A nanobody against an M48 family metallopeptidase

A histidine marks this site: the first of the HExxH motif that typically holds a metallopeptidase's zinc. The target is an M48 family metallopeptidase from a Chloroflexota bacterium, possibly just one domain, and the binder is a nanobody. All structures and effects here are computed, not measured, and real binding may differ.

Target: MPSPRTKPAGPETFTLTGADGATVQVRVVRSARRTKSIAAGWAGPGLIEVRAPLATSQREVKRAVEKLLPRLERSQARRPPPSDDEAERRAQQLNARHFGGQLAWQSIRFVSNQRSRYGSCTPGSGTIRISDRLRVVPVWVLDYVLMHELAHLREPNHSPAFWALVNRYPLAERARGFLLGMAHAGHLPHEEDDDAN

Starting nanobody: QVQLQESGGGLVQPGGSLRLSCAASGRTFSIEAMSWFRQAPGKEREFVAVAARGGSVTFYADSVQGRFTVSRDDAKNTVYLQMNSLKPEDTAVYYCAILDDGGLSIRPRYWGQGTQVTVSA

A model of the two together, with the target as the first chain:
């Protein structure tokens, strides 16, 4: 029965079963600088990285990760944010479904520097920017914002014709309500913007 | 360029009712949502209620749910707040606010000057 105390040069890993029954991989990184605490966070889809003291047993690491896993899973569920590629795929689906596949655009990106609006479209260049605040909303809210910006490729102003396009999306009214709730709850933000000037 | 004028505030006994109104005037644009906020003395301004264009989508703060009703008349650019079963904790200055065009604004842009509501025995 070999029980070597030597640590391999490669990564130390094990698996756990998540709340939905799915396998979660755990990678352990040990550090001499850590004396007591075990910290864990997502390092990729289905992969948790744990930082632990050198002397911590694997059983202790596993127990600590099991305690943290429900919080980490809640964070992942809120946080596996759509990529720019996913937003692009969703826009292509909306285009096919609601615009006959006839729209064309140059790019769709999530951006962090858009503080006054959830989305914007520059119709001349075909660039669409989506606030990264929308990475944590239900996907049907993201789809509404994509519809809104896609409609600007045909209707630059918020005319009745514009709204006729946006309202082809069946959940448009509900999504508007969600965004209104977010905007008004957002009086909570810690800093005052000077947009009024 | 956009002016908001609240009215309908006053003094009322606990359990009583008031109806606030707020009209938008001046250079108006598509008003996606009109909303009510309130600020009690010494407290932060807090959300009360919002009505989207068309009036069919509404949200309420938990503290007023079931007691307050927001509605709007889009032709007049006017929002109303029916306040029933008033409590002393509802005492505040009530502000009307509107979002900018398009409905994708992250927060309200234009604000009224407020109307005082006082609920006391």
């Amino acid at each position: 029965m070999p029980s070597p105390r030597t640590k391999p040069a490669g990564p130390e890993t094990f698996t756990l079963t998540g709340a939905d029954g799915a396998t979660v991989q755990v990678r352990v990184v040990r550090s001499a600088r850590r004396t007591k605490s075990i910290a864990a966070g997502w390092a990729g889809p289905g992969l948790i990285e744990v930082r632990a003291p050198l002397a911590t047993s694997q059983r202790e690491v596993k127990r600590a990760v099991e305690k943290l896993l429900p919080r980490l899973e809640r964070s992942q569920a809120r946080r596996p944010p759509p990529s720019d590629d996913e937003a692009e795929r969703r826009a292509q689906q909306l285009n096919a479904r609601h615009f006959g596949g006839q729209l064309a655009w140059q790019s769709i990106r999530f951006v962090s520097n858009q503080r006054s609006r959830y989305g914007s479209c520059t119709p001349g260049s075909g660039t669409i920017r989506i606030s990264d605040r929308l990475r944590v909303v239900p996907v049907w809210v993201l789809d509404y914002v994509l519809m809104h910006e896609l409609a600007h490729l045909r209707e630059p102003n918020h005319s009745p014709a514009f709204w006729a396009l946006v309202n082809r999306y069946p959940l448009a009214e509900r999504a508007r309500g969600f965004l209104l709730g977010m905007a008004h709850a957002g009086h909570l933000p810690h800093e005052e913007d000077d947009d009024a000037n | 360029q956009v002016q908001l004028q609240e009215s309908g505030g006053g003094l009322v006994q606990p359990g009583g009712s008031l109806r606030l109104s707020c009209a938008a005037s001046g250079r108006t644009f598509s008003i996606e949502a009109m909303s009510w906020f309130r600020q009690a003395p010494g407290k932060e301004r807090e959300f009360v209620a919002v009505a989207a264009r068309g009036g069919s989508v509404t949200f309420y703060a938990d503290s007023v749910q079931g007691r307050f009703t927001v509605s709007r008349d889009d032709a007049k650019n006017t929002v109303y707040l029916q306040m029933n079963s008033l409590k002393p904790e509802d005492t505040a200055v009530y502000y009307c606010a509107i979002l900018d065009d398009g409905g994708l604004s992250i927060r309200p842009r234009y604000w009224g000057q407020g109307t005082q509501v006082t609920v006391s025995a």

Numbering is sequential along each chain, not by an antibody scheme. Below, residues up to 110 are the binder's, and those from 115 onward are the target's. Each round makes two replacements in the working design, the best so far, and is compared with it.

1. Q: In CDR3, Leu99 rests on Leu180 and His184, and Arg107 forms a salt bridge with Asp195. What happens to binding with arginine in place of Leu99 and histidine in place of Arg107? A: It is predicted to rise, and both replacements stay. Arg99 keeps the Leu180 contact, His107 grazes His190 and its neighbors, and the pose shifts. These thinner contacts do not explain the gain.

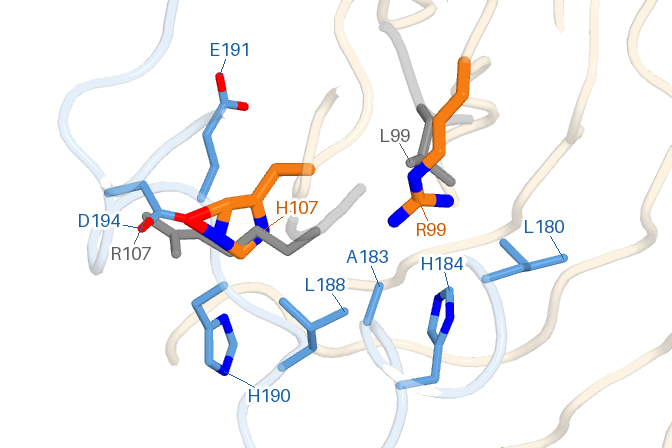
Arg99 and His107 (orange), the old side chains (gray), and target residues (blue) including Leu180, His184 and His190. Only one of the repeated predictions is pictured each time, with dashes for its possible hydrogen bonds; a bond that most other predictions lack is treated as absent in the text.

2. Q: Asp100 brushes His158 and Trp163, and Gly102's backbone hydrogen-bonds to Tyr144. Do asparagine in place of Asp100 and serine in place of Gly102 hold the target more firmly? A: No, less firmly, by prediction. No reliable pose emerges, so either replacement could be responsible.

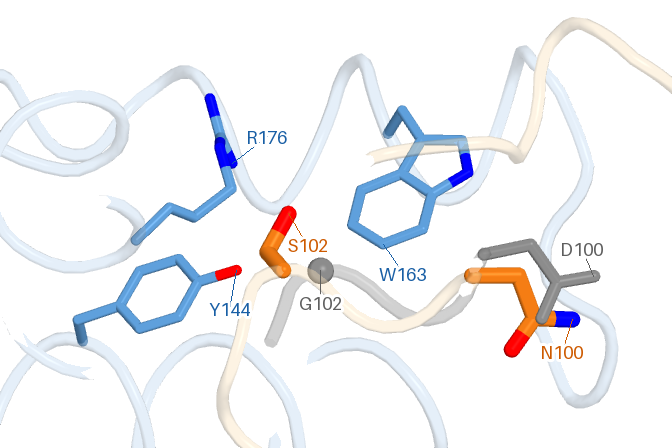
Asn100 and Ser102, overlaid on the earlier pose, with Tyr144, Trp163 and Arg176.

3. Q: CDR1's Phe29 lies against His158, Ser159 and Pro160. Leu104 pairs backbones with Tyr118 and nestles among Tyr118, Tyr144, Val145 and His148. Do tyrosine in place of Phe29 and phenylalanine in place of Leu104 weaken binding? A: Yes, it is expected to weaken. Tyr29 retains only Pro160, while Phe104 adds Gly119 and Leu179. The ring may crowd its pocket, or the CDR1 losses may matter more.

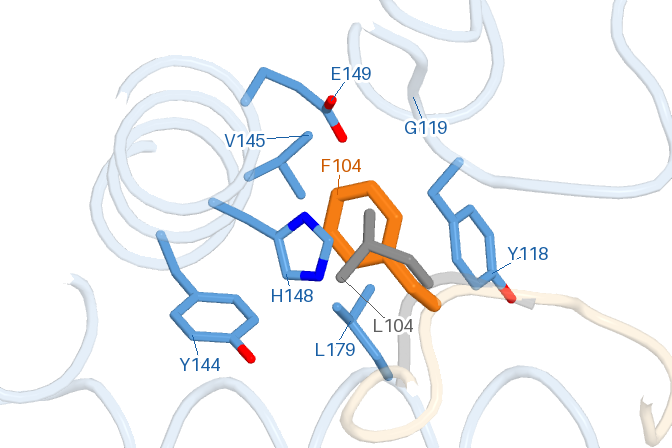
Phe104 with Tyr118, Tyr144, Val145, His148 and Leu179.

4. Q: Phe29 touches His158 through Pro160, and Arg99 touches Leu180. How would you describe the impact of serine in place of Phe29 and tryptophan in place of Arg99? A: Negative, as modelled. Trp99 covers Leu180 and His184, but Ser29 finds no lasting partner. Perhaps the new ring cannot make up for the lost one.

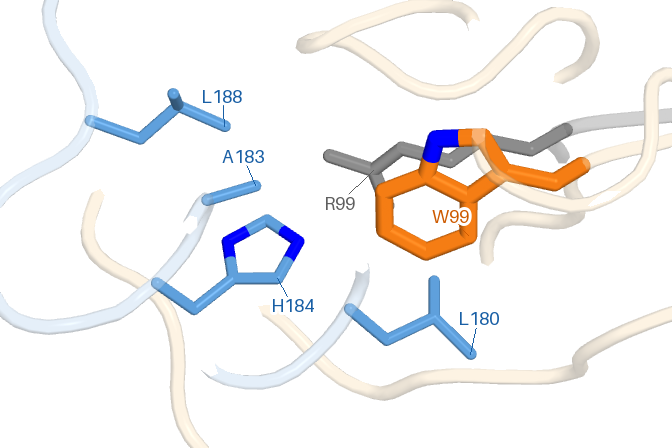
Trp99 with Leu180, Ala183, His184 and Leu188.

5. Q: Beside Phe29 and its His158 to Pro160 patch, Ser30 skims His158 and Trp163. What happens with serine in place of Phe29 and tyrosine in place of Ser30? A: Predicted binding goes up, and both are kept. Ser29 now hydrogen-bonds to His158's backbone and touches Pro160. Tyr30 leans on Trp163 and Arg176, hydrogen-bonding to the latter. Its ring and hydroxyl plausibly suit this aromatic and charged pair, and may help seat the serine.

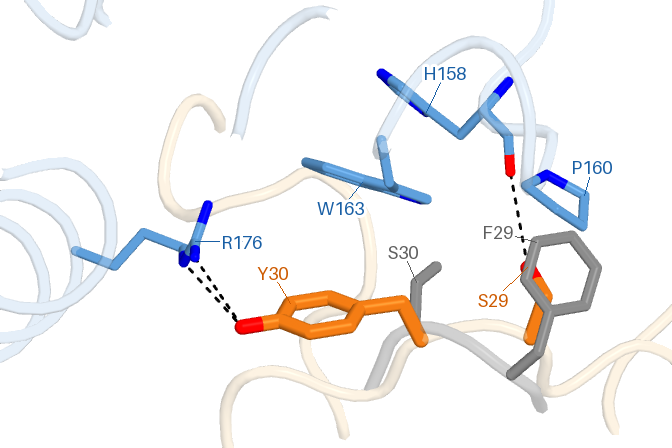
Ser29 and Tyr30, with the old binder overlaid, near His158, Pro160, Trp163 and Arg176.

6. Q: CDR2's Val50 meets Leu180 and His184, and Gly102 bonds to Tyr144. I'm curious whether isoleucine in place of both Val50 and Gly102 gives a firmer hold. A: No, the computed hold is far looser, with no dependable pose. A branched side chain may not fit where glycine sits, though Ile50 could contribute.

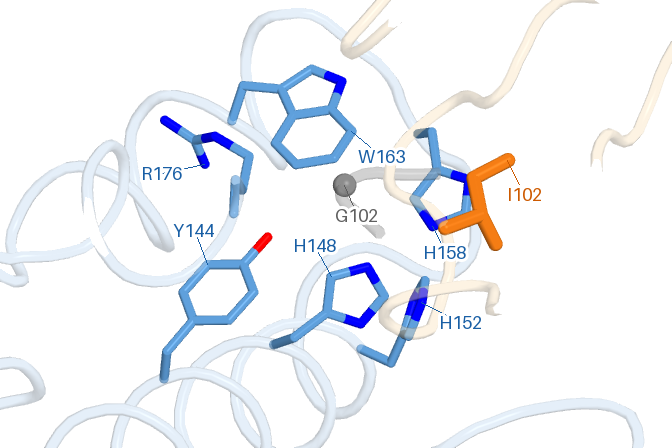
Ile102, overlaid on the earlier pose, with Tyr144, His148, His158 and Trp163.

7. Q: Ile106 pairs backbones with Ser116 and contacts Tyr118. His107 touches Pro189 and His190 and bonds to Glu191's backbone. Do leucine in place of Ile106 and aspartate in place of His107 make a weaker binder? A: No, predicted binding is about the same, and neither is adopted. The pose shifts, Leu106 keeps the pairing and adds Arg117, and Asp107 has no stable contact. His107's contacts seem dispensable.

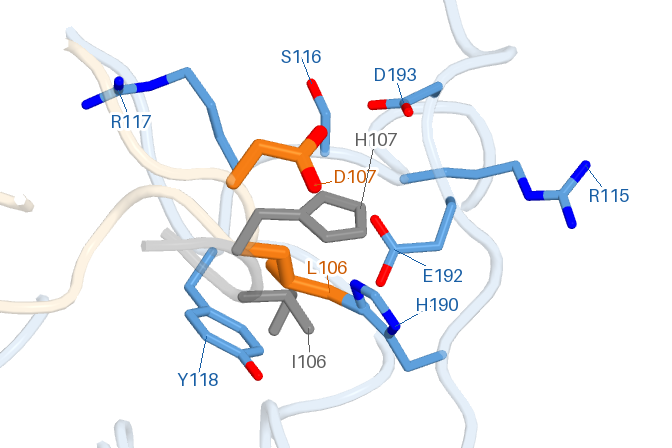
Leu106 and Asp107 with Ser116, Arg117, Tyr118 and His190.

8. Q: Leu104 sits in the pocket between Tyr118 and His148, and Ile106 lies along Ser116 and Tyr118. What is the impact of phenylalanine in place of Leu104 and leucine in place of Ile106? A: Strongly negative, in the prediction. They add Leu179 and Ala183 respectively, but the binder moves and CDR1 loses its hydrogen bonds to His158 and Arg176. Leu106 is tolerated in round 7, so the ring's bulk is the likelier cause.

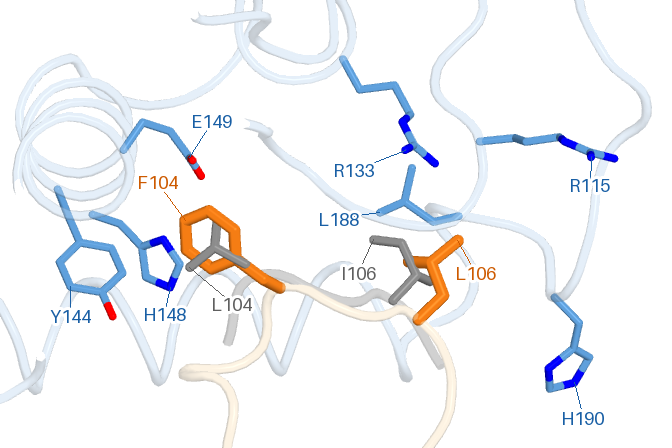
Phe104 and Leu106 with Arg115, Arg133, Tyr144 and His148.

9. Q: Tyr30 engages Trp163 and Arg176, and Gly102 bonds to Tyr144. What happens with arginine in place of Tyr30 and alanine in place of Gly102? A: Binding is expected to drop. Arg30 keeps Trp163 but brings positive charge close to Arg176. In a shifted pose, Ala102 lacks the Tyr144 bond, and Ser29 and Asp101 lose hydrogen bonds too. Repulsion and a disturbed loop may both count.

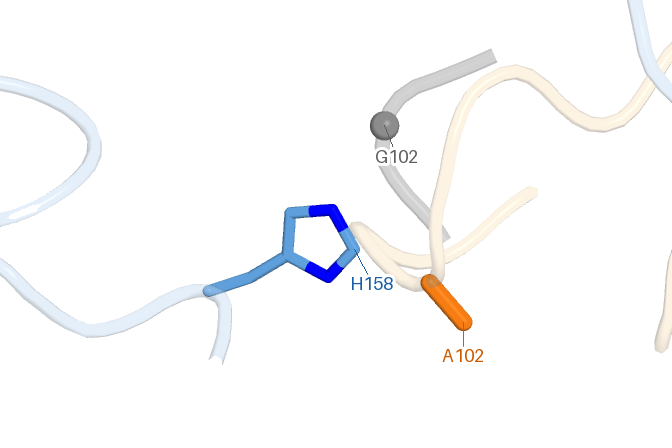
Ala102 near His158, with the old binder overlaid.

10. Q: Ile106 adjoins Ser116 and Tyr118, and His107 reaches Pro189 through Glu191. Do phenylalanine in place of Ile106 and leucine in place of His107 tighten the grip? A: No, the modelled grip is about as firm, and the working design stands. Phe106 keeps the backbone pairing and spreads onto Arg115, Arg117 and Arg133, while Leu107 holds nothing steadily. The pairing may matter more than side-chain size.

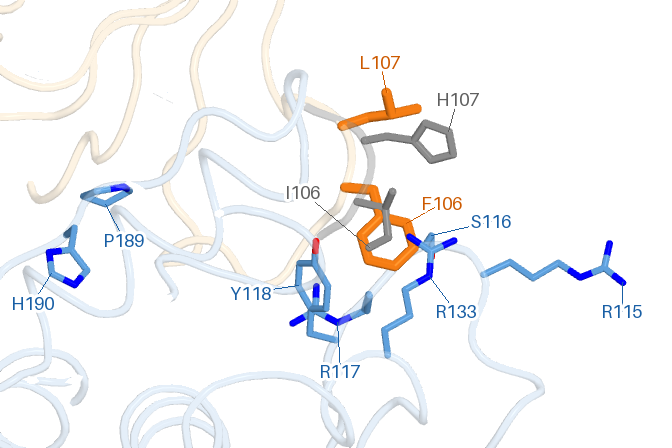
Phe106 and Leu107 with Arg115 through Tyr118, Arg133 and His190.

11. Q: Tyr30 lies on Trp163 and Arg176, and Gly102 bonds to Tyr144. Do glutamate in place of Tyr30 and lysine in place of Gly102 weaken binding? A: Yes, greatly, by prediction, and no convincing pose remains. Glutamate could in principle pair with Arg176, but losing the ring and lengthening residue 102 probably outweigh that.

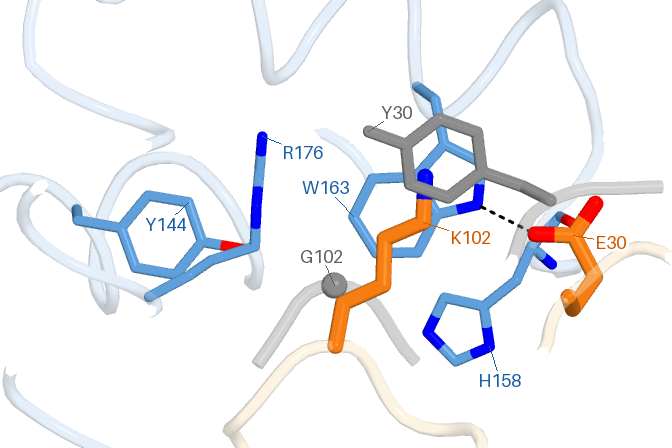
Glu30 and Lys102 with Tyr144, His158, Trp163 and Arg176.

12. Q: Ile106 contacts Ser116 and Tyr118, while Tyr110 has no regular partner. How would you describe the impact of valine in place of Ile106 and histidine in place of Tyr110? A: Positive, as computed, and both carry forward. The pose shifts, yet Val106 keeps the same contacts and His110 still has none, leaving the gain unexplained.

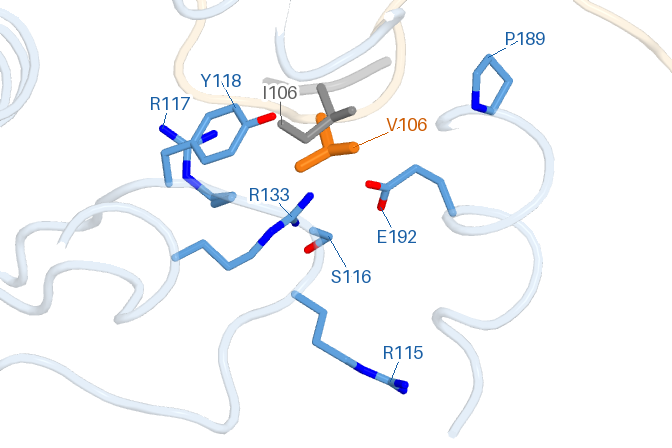
Val106 with Arg115 through Tyr118 and Arg133.

13. Q: Gly102 bonds to Tyr144, and Gly103 just reaches Tyr118 and Leu179. What happens with asparagine in place of Gly102 and tyrosine in place of Gly103? A: Predicted binding falls sharply. Asn102 contacts His148, His158 and Trp163, and Tyr103 meets Arg176. But the pose moves, the Tyr144 bond and Asp101's bond to His148 disappear, and Tyr30 stops packing against Arg176. The loop may need glycine's compactness and flexibility.

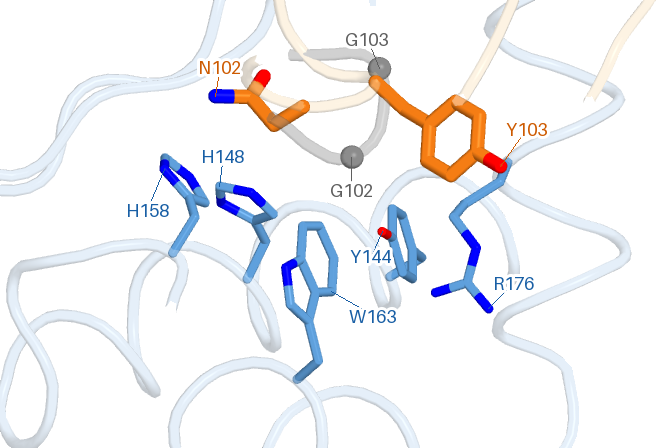
Asn102 and Tyr103 with Tyr144, His148, His158, Trp163 and Arg176.

14. Q: CDR2's Ser56 has no consistent contact, and Ser105 hydrogen-bonds to Arg117. Is the target held more firmly with phenylalanine in place of Ser56 and arginine in place of Ser105? A: No, much less firmly, as modelled. Phe56 hardly reaches Glu173, and Arg105 lies against the like-charged Arg117. Repulsion may drive the accompanying shift, which rearranges CDR3's backbone bonds and takes Phe59 off Leu180.

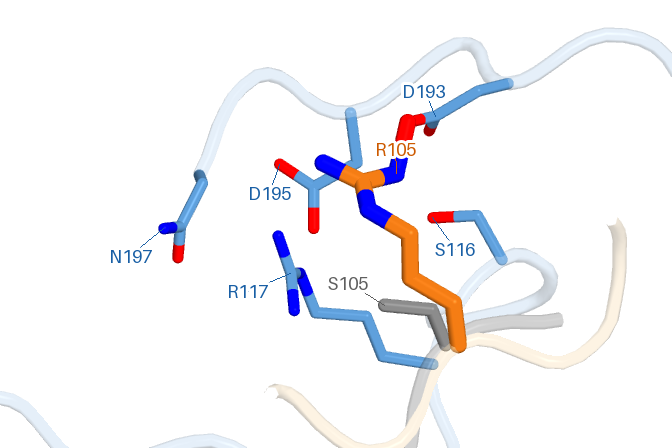
Arg105 with Ser116, Arg117, Asp193 and Asp195.

15. Q: Ser29 bonds to His158 and touches Pro160, while Arg109 grazes His158. Do glycine in place of Ser29 and tryptophan in place of Arg109 make a weaker binder? A: Yes, a much weaker one is predicted, without a trustworthy pose. Glycine removes the serine hydroxyl and tryptophan adds bulk, but their effects cannot be separated.

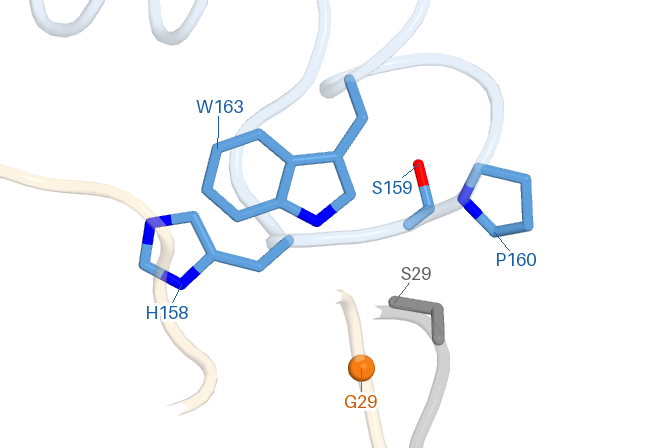
Gly29, overlaid on the earlier pose, with His158 through Pro160 and Trp163.

16. Q: Val50 rests on Leu180 and His184, and Asp100 skims His158 and Trp163. What is the impact of leucine in place of Val50 and serine in place of Asp100? A: Negative, by prediction. Ser100 keeps those light contacts, but Leu50 loses His184 and Arg99 leaves Leu180. The longer side chain may fit this helix face less well.

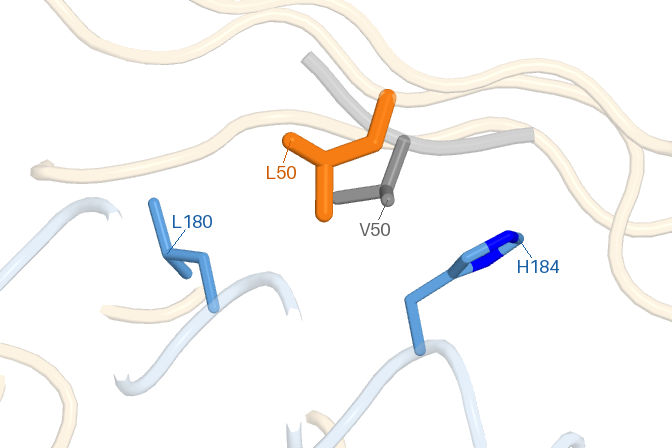
Leu50 with Leu180 and His184.

17. Q: CDR2's Phe59 covers Leu180 and Gly181, and Gly102 bonds to Tyr144. What happens with methionine in place of Phe59 and arginine in place of Gly102? A: Expected binding drops steeply, and the pose is unresolved. Every variant lacking Gly102 fares worse, which points to the arginine, though losing Phe59's flat ring may also hurt.

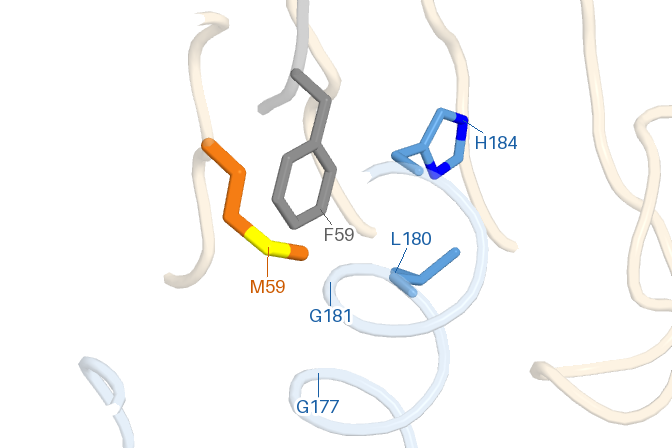
Met59 with Gly177, Leu180, Gly181 and His184.

18. Q: Arg99 touches Leu180, and Ser105 bonds to Arg117. Do serine in place of Arg99 and proline in place of Ser105 give a firmer hold? A: No, a far looser one is predicted, with no credible pose. Proline lacks the hydroxyl and may distort the backbone between two paired residues, while serine may be too short to reach Leu180.

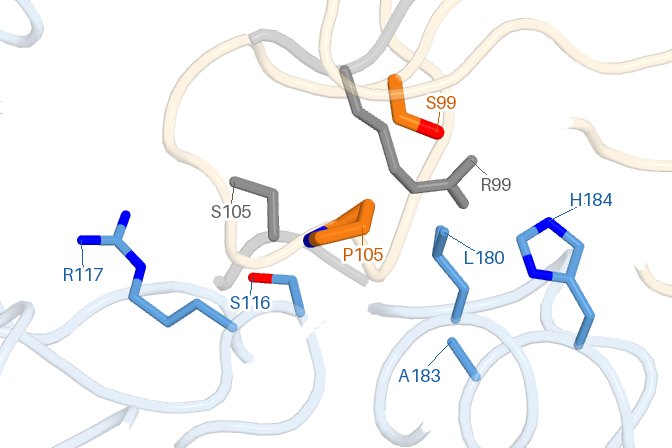
Ser99 and Pro105, with Ser116, Arg117, Leu180 and His184.

The best design comes from round 12 and carries Ser29, Tyr30, Arg99, Val106, His107 and His110. It is predicted to bind far better than the start, with moderate confidence in its interface.

Final nanobody: QVQLQESGGGLVQPGGSLRLSCAASGRTSYIEAMSWFRQAPGKEREFVAVAARGGSVTFYADSVQGRFTVSRDDAKNTVYLQMNSLKPEDTAVYYCAIRDDGGLSVHPRHWGQGTQVTVSA

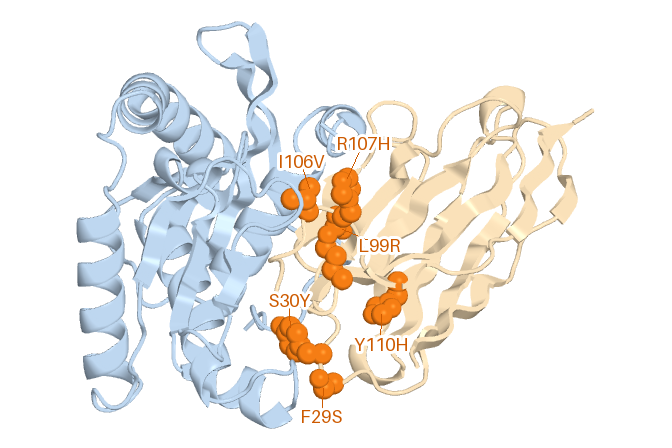
The final complex, with the target pale blue, the binder pale orange and the changed side chains as orange spheres.

What does this target want? The predictions favor a CDR3 whose backbone pairs with Tyr118 and Ser116 through positions 104 and 106. Leucine suits the Val145 and His148 pocket at 104, while 106 accepts several hydrophobic side chains, with valine in the best design. Gly102 bonds to Tyr144, and Asp101 and Ser105 offer Arg117 a negative charge and a hydroxyl. In CDR1, the predictions favor Ser29 together with Tyr30, spanning His158, Pro160, Trp163 and Arg176. Ala33, Phe47, Val50, Phe59 and Arg99 supply nonpolar surface against the helix bearing Leu180 and His184.

Since replacements always come in pairs, the cautions are inferences. The predictions disfavor any side chain tried at 102, phenylalanine at 104, larger residues at 50, proline at 105, and positive charge facing Arg117 or Arg176.